# Mutating a minibinder against a phage tail assembly protein

The target is a phage tail assembly protein.

Target sequence: MPLKPLLLNKKTFTFRDGQSVELHEPTLFQLQKANKAGDDVAQIKSLLFDCTMGELDERFLNGLPLEEFERLAKLVSEFRGIDSKNLDRV

Starting binder sequence: MTPEEKRELRARQVLDRIDELMKAEDYEKAKNFIKSVLKHEPQLAEAVMENLRMLGSIARFLVMRQKDKITEAGIAAGMGEAEAEALVQ

Predicted complex (target, then binder):
Amino acid sequence: MPLKPLLLNKKTFTFRDGQSVELHEPTLFQLQKANKAGDDVAQIKSLLFDCTMGELDERFLNGLPLEEFERLAKLVSEFRGIDSKNLDRV
Amino acid sequence: MTPEEKRELRARQVLDRIDELMKAEDYEKAKNFIKSVLKHEPQLAEAVMENLRMLGSIARFLVMRQKDKITEAGIAAGMGEAEAEALVQ
């Protein structure tokens, strides 16, 4: 039986209408894939797709209000990398 | 634990340390730590650089959003478009 050794931190994101998705922290492979996806927005969309196991697909993300997309991008940046509270001070 | 899993955990530890130094606003220590990792642990360089590139992409997107909000507020307040865009140059 294959072992699942990775323990990924998870966060829940709730949209303004009350819908929720679970995001897991990005893996190295997911970061590499996203960094090759195109411009900055395309890279964020690639990461959101992988970090939600495909729930946030391109059609859903392309129809999202920019404010909600911005909130998602901020949440992803807070995994391991940046605390939004500290970024507000920097 | 496989060698790949050990490398992934080490990469997470390194990224967490960089994040800790950045949150403390100790940018000189963060820079020196990154240089040390790239020099002495080159097998982790890809993880460090890919994470930094993604954070840069997100930061650029967020900066663009803030500039657009300021420009739109200026236009809503009666400024010309060129004048409003100058607010964020």
């Amino acid at each position: 039986m294959p072992l699942k050794p990775l323990l990924l931190n998870k966060k829940t994101f709730t949209f303004r209408d009350g819908q929720s998705v679970e995001l897991h922290e990005p893996t190295l492979f997911q970061l590499q894939k996203a960094n090759k996806a195109g411009d900055d927005v395309a890279q964020i969309k690639s990461l959101l797709f992988d970090c939600t196991m495909g729930e946030l697909d391109e059609r859903f993300l392309n129809g999202l209000p920019l404010e909600e997309f911005e909130r998602l991008a901020k949440l992803v940046s807070e995994f391991r990398g940046i605390d939004s509270k500290n970024l507000d001070r920097v | 634990m496989t060698p790949e899993e050990k490398r992934e955990l080490r990469a997470r530890q390194v990224l967490d340390r960089i994040d800790e130094l950045m949150k403390a606003e100790d940018y000189e220590k963060a820079k020196n730590f990154i240089k040390s990792v790239l020099k002495h642990e080159p097998q982790l360089a890809e993880a460090v650089m890919e994470n930094l590139r993604m954070l840069g992409s997100i930061a650029r997107f967020l900066v663009m959003r803030q500039k657009d909000k300021i420009t739109e507020a200026g236009i809503a307040a009666g400024m010309g478009e060129a004048e409003a865009e100058a607010l964020v140059q």

All structures and outcomes described here come from a structural model, so they are plausible predictions that no measurement has confirmed.

## Round 1: F61L

The binder mutation F61L lowers predicted affinity and is not kept. F61, on the binder's third helix, lies against target residues V41, I44, F69, E70 and A73, a mostly hydrophobic patch between helices. The leucine variant cannot be placed reliably on the target, so its contacts are unknown. Leucine is also hydrophobic, but it is probably too small to cover the surface that the aromatic ring spans.

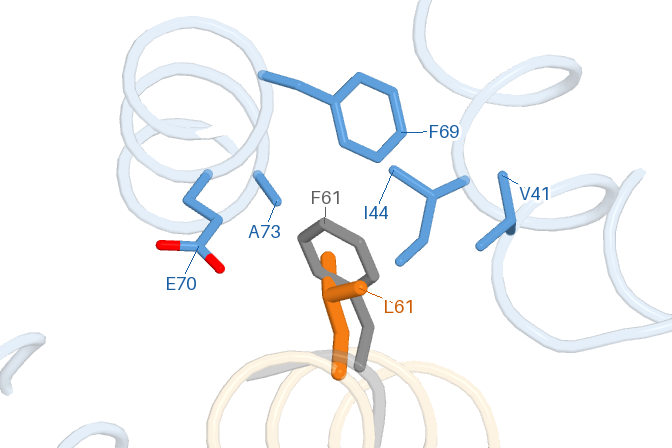
F61L, with the old side chain in gray, the new one in orange, and target residues V41, I44, F69, E70 and A73 in blue. These views use one predicted model apiece and draw its polar contacts as dashes; only those that persist from model to model count as bonds in the text.

## Round 2: E46W

With E46W, predicted affinity is about the same. Binder E46, at the start of helix 3, forms a hydrogen bond with target Q32. Tryptophan gives up that bond and rests against target L28 and Q32 instead. The added packing may offset the lost bond, or neither may matter much. The starting sequence remains the best design so far.

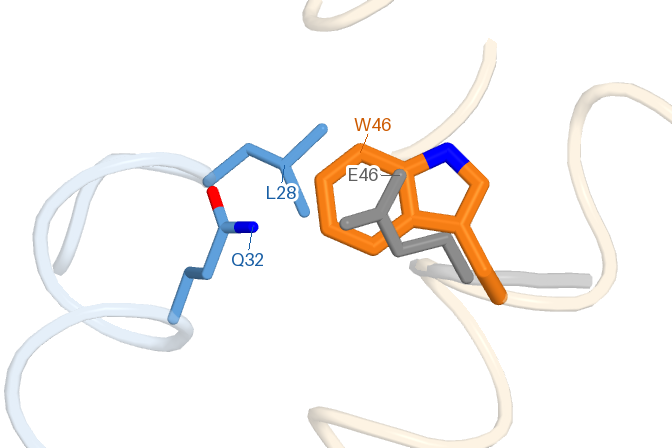
E46W beside target L28 and Q32.

## Round 3: D19E

Predicted affinity increases with D19E. On binder helix 1, D19 touches G81 in a target loop, while glutamate, with the same charge and one more methylene, reaches both G81 and I82.

Elsewhere, binder M22 gains contact with target N86 and V90, and binder Y27 forms a hydrogen bond to N86, although binder M54 loses target A34 and Q43. The benefit may come from closer engagement of the target's C-terminal stretch as a whole. D19E is carried forward.

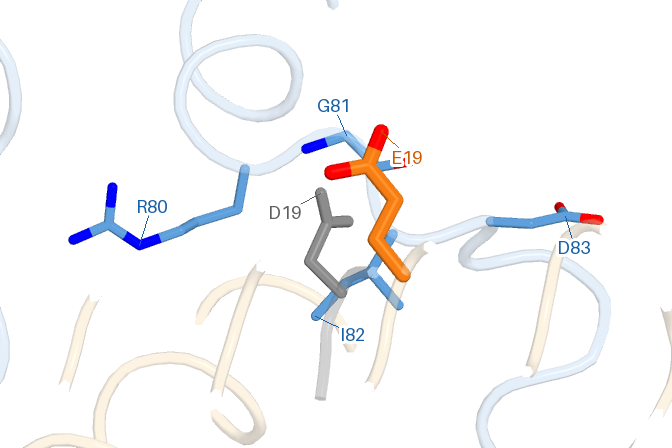
D19E with target R80, G81, I82 and D83.

## Round 4: N51R

N51R makes predicted affinity much lower and is dropped. Binder N51, on helix 3, only grazes target L31 and R80. The arginine variant yields no trustworthy arrangement of the complex, so any explanation is tentative: a long, positive side chain may be hard to accommodate near the target's own positive R80.

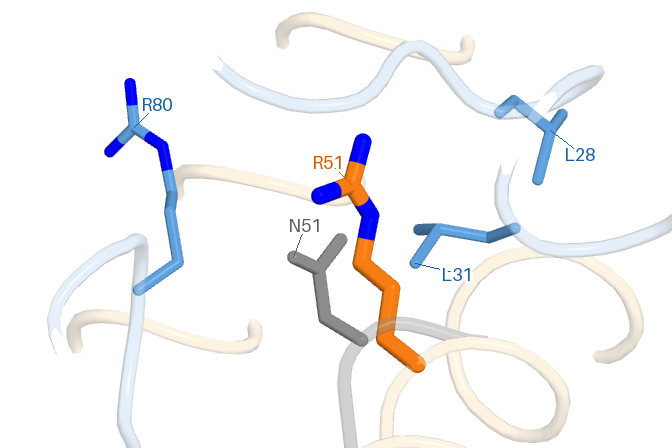
N51R with target L28, L31 and R80.

## Round 5: I18M/N51D

Predicted affinity decreases sharply with I18M/N51D. Beforehand, I18 on binder helix 1 sits against target I82, and binder N51 lies at the edge of contact with target L31 and R80. Afterwards, the binder's placement is too uncertain to read contacts from.

Methionine might fit less well against I82, or aspartate might put a charge where a neutral amide is preferred. The two effects cannot be separated, and neither mutation is kept.

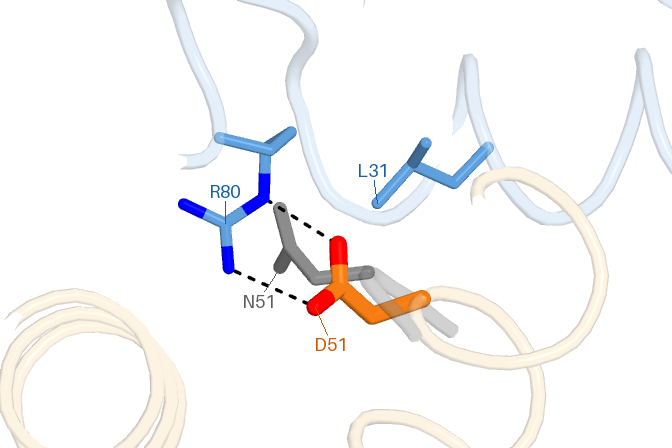
N51D with target L31 and R80.

## Round 6: A59V

A59V gives a far lower predicted affinity. Binder A59, on helix 3, touches target S84, and the model finds no dependable binding position for the valine variant. Valine is bulkier, and its branching close to the backbone suits helices less well, so crowding or a less stable helix could be responsible. Alanine stays.

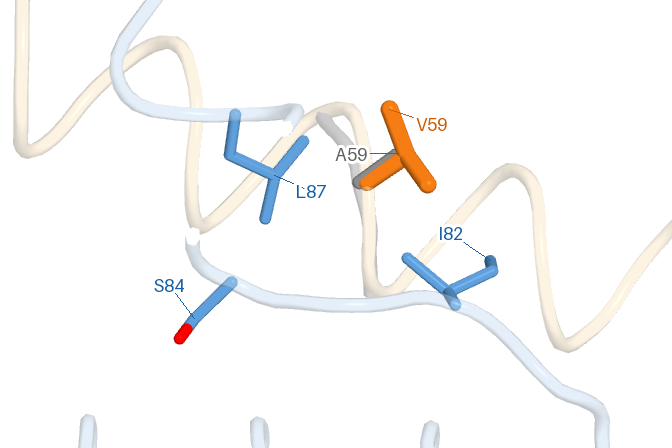
A59V with target I82, S84 and L87.

## Round 7: G56R

Predicted affinity is higher with G56R. Lacking a side chain, G56 on binder helix 3 hardly reaches target L87. Arginine lies against that leucine, while binder S57 loses its packing against target D40.

No salt bridge appears for R56, so the gain plausibly comes from its long side chain covering L87. Replacing a flexible glycine may also steady the helix. The best design so far now carries D19E/G56R.

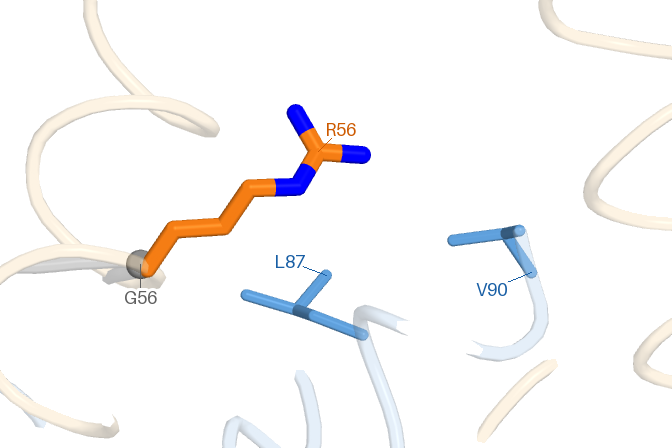
G56R with target L87 and V90.

## Round 8: N51R

On the D19E/G56R background, N51R again causes a large decrease in predicted affinity. Binder N51 still makes only glancing contact with target L31 and R80, and once more the arginine variant has no reliable placement. The improvement at position 56 does not appear to make arginine any easier to accommodate here, so N51 is retained.

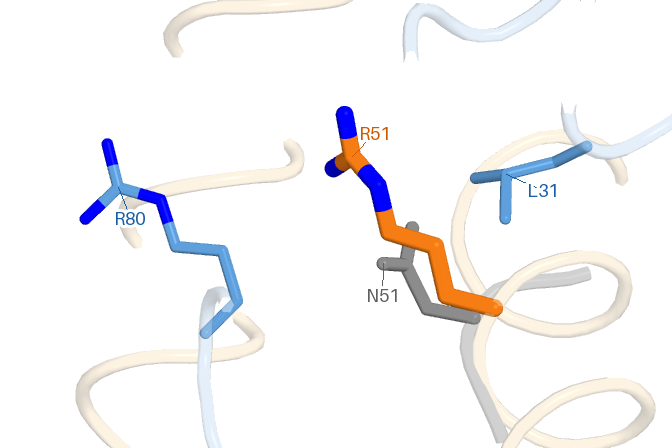
N51R beside target L31 and R80.

## Round 9: E46Q

E46Q leaves predicted affinity essentially unchanged and is not adopted. Glutamine has nearly the shape of glutamate and preserves the hydrogen bond to target Q32. That partner is neutral and can bond with either an amide or a carboxylate, which suggests why the negative charge at binder position 46 is dispensable.

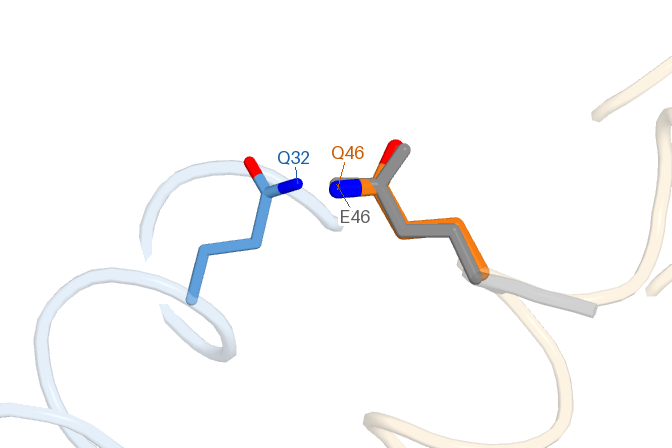
E46Q with target Q32.

## Round 10: E5D/Y27M

The pair E5D/Y27M decreases predicted affinity. E5 on binder helix 1 touches target L3. Y27 on binder helix 2 forms a hydrogen bond to target N86 and rests against N86, R89 and V90. Neither replacement holds a steady contact with the target. Binder I18 also loses target I82, while binder S57 regains its packing against target D40.

Aspartate has less reach than glutamate, and methionine lacks tyrosine's ring and hydroxyl. Either could account for the decrease, and both are discarded.

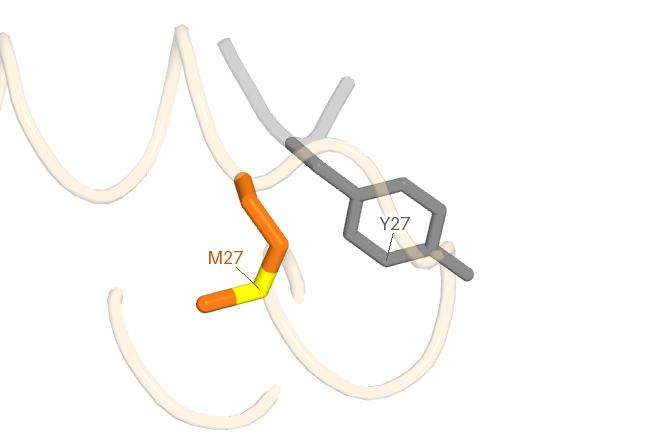
Y27M, with the old binder overlaid on the new pose and no target residue near enough to be drawn.

## Round 11: R65K

Predicted affinity is lower with R65K. Binder R65, on helix 3, lies along target L66 and E70 and forms a salt bridge with E70. Lysine still touches both residues but makes no salt bridge, despite its positive charge. Elsewhere, binder I58 loses target V76 and binder M54 regains target A34.

Arginine's longer reach and broad guanidinium group probably meet E70 in a way that lysine's amine does not. R65 stays.

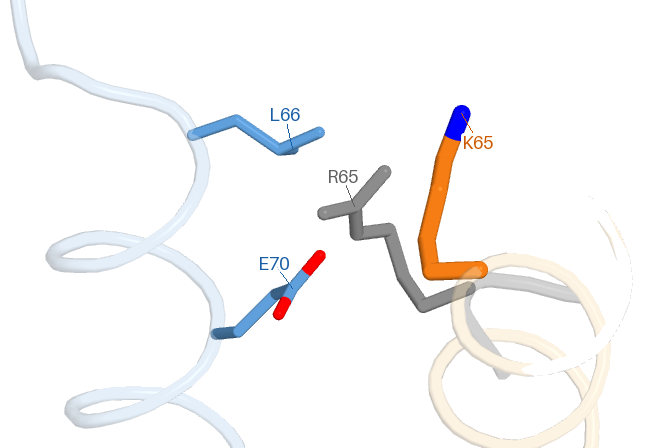
R65K with target L66 and E70.

## Round 12: R12E

R12E raises predicted affinity. In the starting complex, R12 on binder helix 1 bonds to the backbone of target L7 and pairs with target E25, while sitting close to the like charge of target R80. In the best design so far, however, it merely brushes target L6.

Glutamate forms a salt bridge with R80, and binder M22 gains contact with target D83. Reversing the charge seems to turn a nearly idle side chain into a partner for the target's arginine. R12E is carried forward with D19E/G56R.

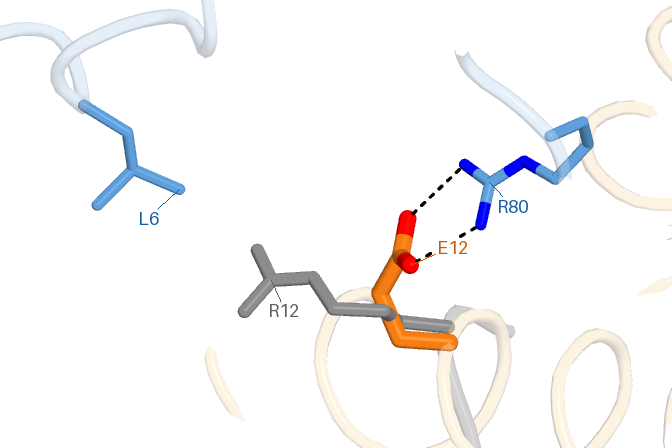
R12E with target L6 and R80.

## Round 13: R65H

With R65H, predicted affinity is much lower, and the mutation is rejected. Histidine keeps contact with target L66 and E70, but a hydrogen bond replaces arginine's salt bridge to E70. Nearby, binder I58 loses target V76 and binder F61 loses target A73.

Histidine is short and mostly neutral. Both it and lysine give up the salt bridge, and the larger penalty here may reflect losing the positive charge as well, along with some of the packing around F61.

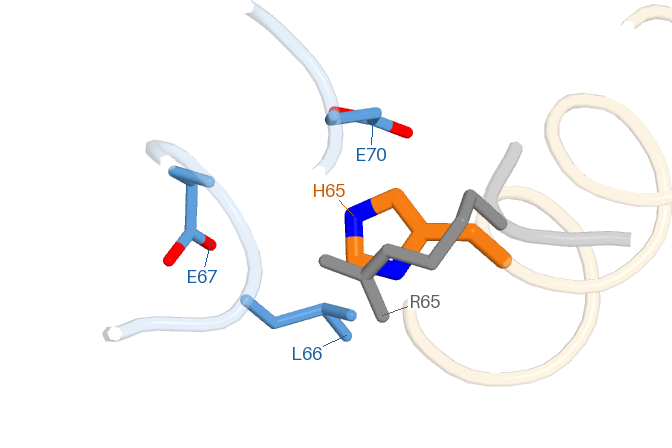
R65H with target L66, E67 and E70.

## Round 14: N51R

Added to R12E/D19E/G56R, N51R once more lowers predicted affinity steeply. This time the contacts can be read. Binder N51 rests against target L31, whereas arginine touches both L31 and target R80, bringing two positive charges close together.

Binder D16 and E19 gain salt bridges to R80, but binder L55 loses target R80 and L87, and binder M22 loses target D83. Repulsion and crowding near R80 are a likely cause, and would also fit the earlier N51R results. Asparagine stays.

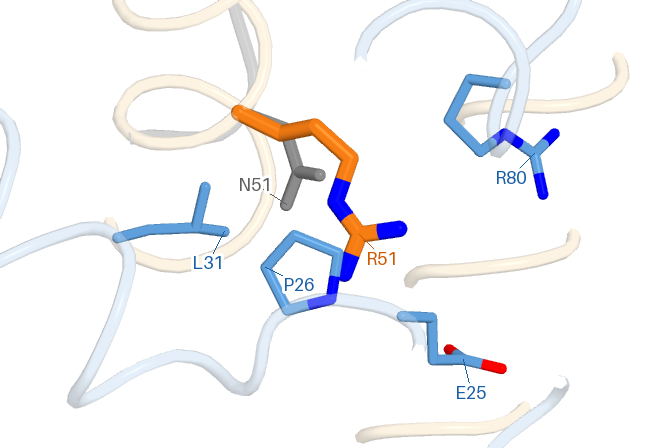
N51R with target E25, P26, L31 and R80.

## Round 15: A45S/S57A

A45S/S57A brings a large increase in predicted affinity. Binder position 45, in a loop, has no steady target contact as either alanine or serine. On binder helix 3, S57 forms hydrogen bonds with target D40 and Q43, whereas alanine simply rests against D40.

The binder also shifts on the target. Its D16 and E19 gain salt bridges to target R80, and its E12 exchanges a salt bridge for a backbone hydrogen bond with that residue. Binder I18 loses target I82, and binder E19 loses target G81.

Alanine may stabilize the helix or let the binder settle differently, but the local contacts do not explain so large a gain, and neither mutation is tested alone. Both are carried forward.

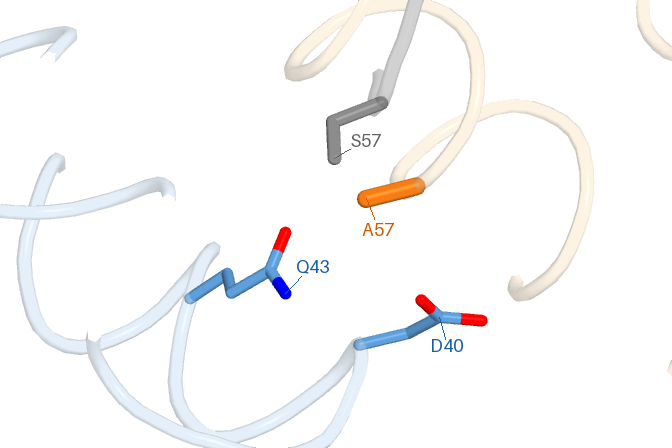
S57A with target D40 and Q43.

## Round 16: E46V

Predicted affinity holds roughly steady with E46V. Binder E46 now touches target L28 as well as bonding to target Q32, and the shorter valine scarcely reaches either. Elsewhere, binder E12 gains a salt bridge with target K85.

Tryptophan, glutamine and valine all give similar outcomes, which suggests that position 46 contributes little. E46V is not kept.

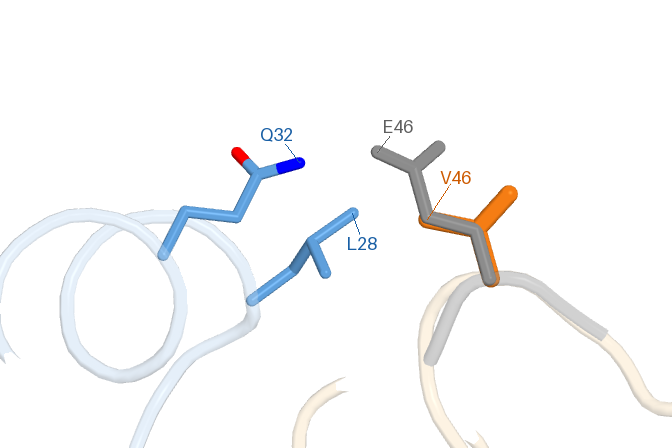
E46V with target L28 and Q32.

## Round 17: E50I

E50I produces no clear change in predicted affinity. On binder helix 3, E50 lies against target L28 and Q32 and bonds to target N35 through both side chain and backbone. Isoleucine keeps the packing and the backbone bond, loses the side-chain bond, and adds contact with target L31.

Binder N51, M54 and F61 gain contact with target L31, I44 and L66, respectively. Meanwhile, binder E12 and E46 lose their hydrogen bonds to target R80 and Q32, and M54 loses target A34. Added hydrophobic contact may roughly balance the lost polar bonds. E50 is retained.

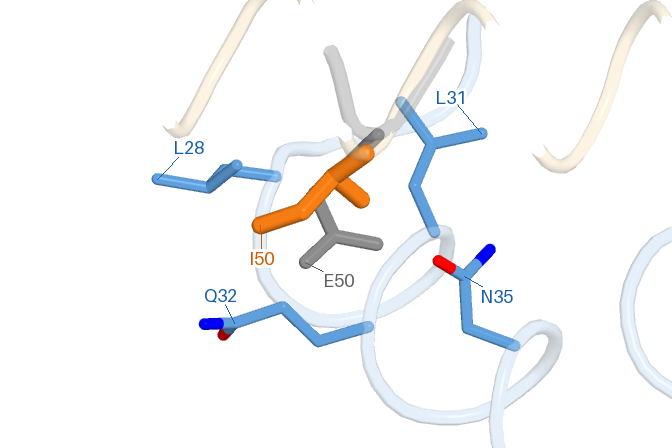
E50I with target L28, L31, Q32 and N35.

## Round 18: R60F

After R60F, predicted affinity is about where it was. R60, on binder helix 3, touches target D40 and forms a salt bridge with it, while phenylalanine keeps only the packing.

Binder R53, M54 and A57 gain contact with target N35, I44 and Q43, respectively. Binder M54 and F61 lose target A34 and A73, and binder E12 loses its backbone bond with target R80. The salt bridge may be worth little, or the rearranged packing may compensate for it. R60F is not adopted.

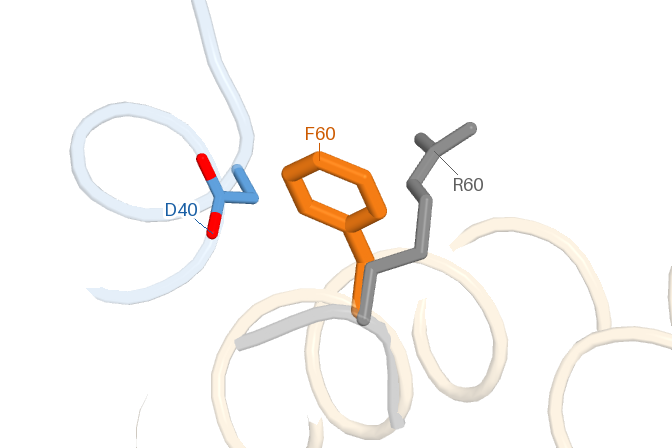
R60F with target D40.

## The final design

The best design overall comes from round 15 and carries R12E/D19E/A45S/G56R/S57A. Its predicted affinity is much higher than that of the starting binder, and its interface is modelled with confidence.

Final binder sequence: MTPEEKRELRAEQVLDRIEELMKAEDYEKAKNFIKSVLKHEPQLSEAVMENLRMLRAIARFLVMRQKDKITEAGIAAGMGEAEAEALVQ

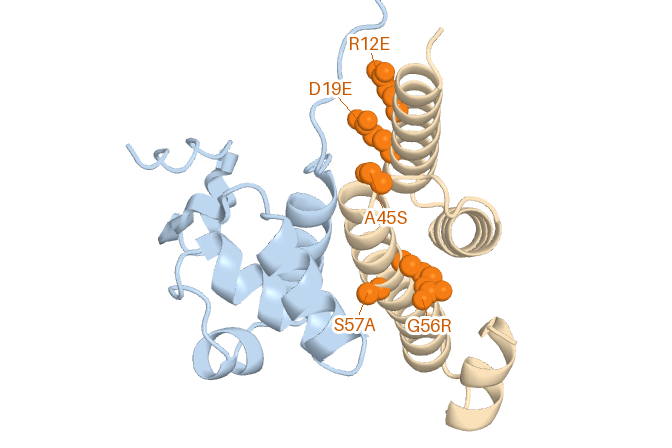
The whole final complex, with the target in pale blue, the binder in pale orange, and side chains that differ from the start as orange spheres.

## What this target wants from a binder

The predictions favor a hydrophobic face on binder helix 3, made of M54, L55, I58, F61 and L62, laid across the target's helices. Position 61 does better with an aromatic ring than with leucine against target V41, I44 and F69. Beside this face, binder R65 and K69 pair with target E67 and E70, and position 65 prefers arginine to lysine and especially to histidine.

On binder helix 1, the predictions favor acidic residues facing the target loop around R80: glutamate at 12 and 19, alongside D16. On helix 3, arginine is preferred to glycine at 56, and alanine at 57 is favored in combination with serine at loop position 45.

The changes to avoid in the binder are arginine at 51, close to target R80, and valine at 59. Asparagine and alanine are the safer choices there, even though their contacts look modest. I18M/N51D and E5D/Y27M also lower predicted affinity, though each is tested only as a pair. Binder positions 46, 50 and 60 accept the replacements tried, with no clear predicted gain or loss.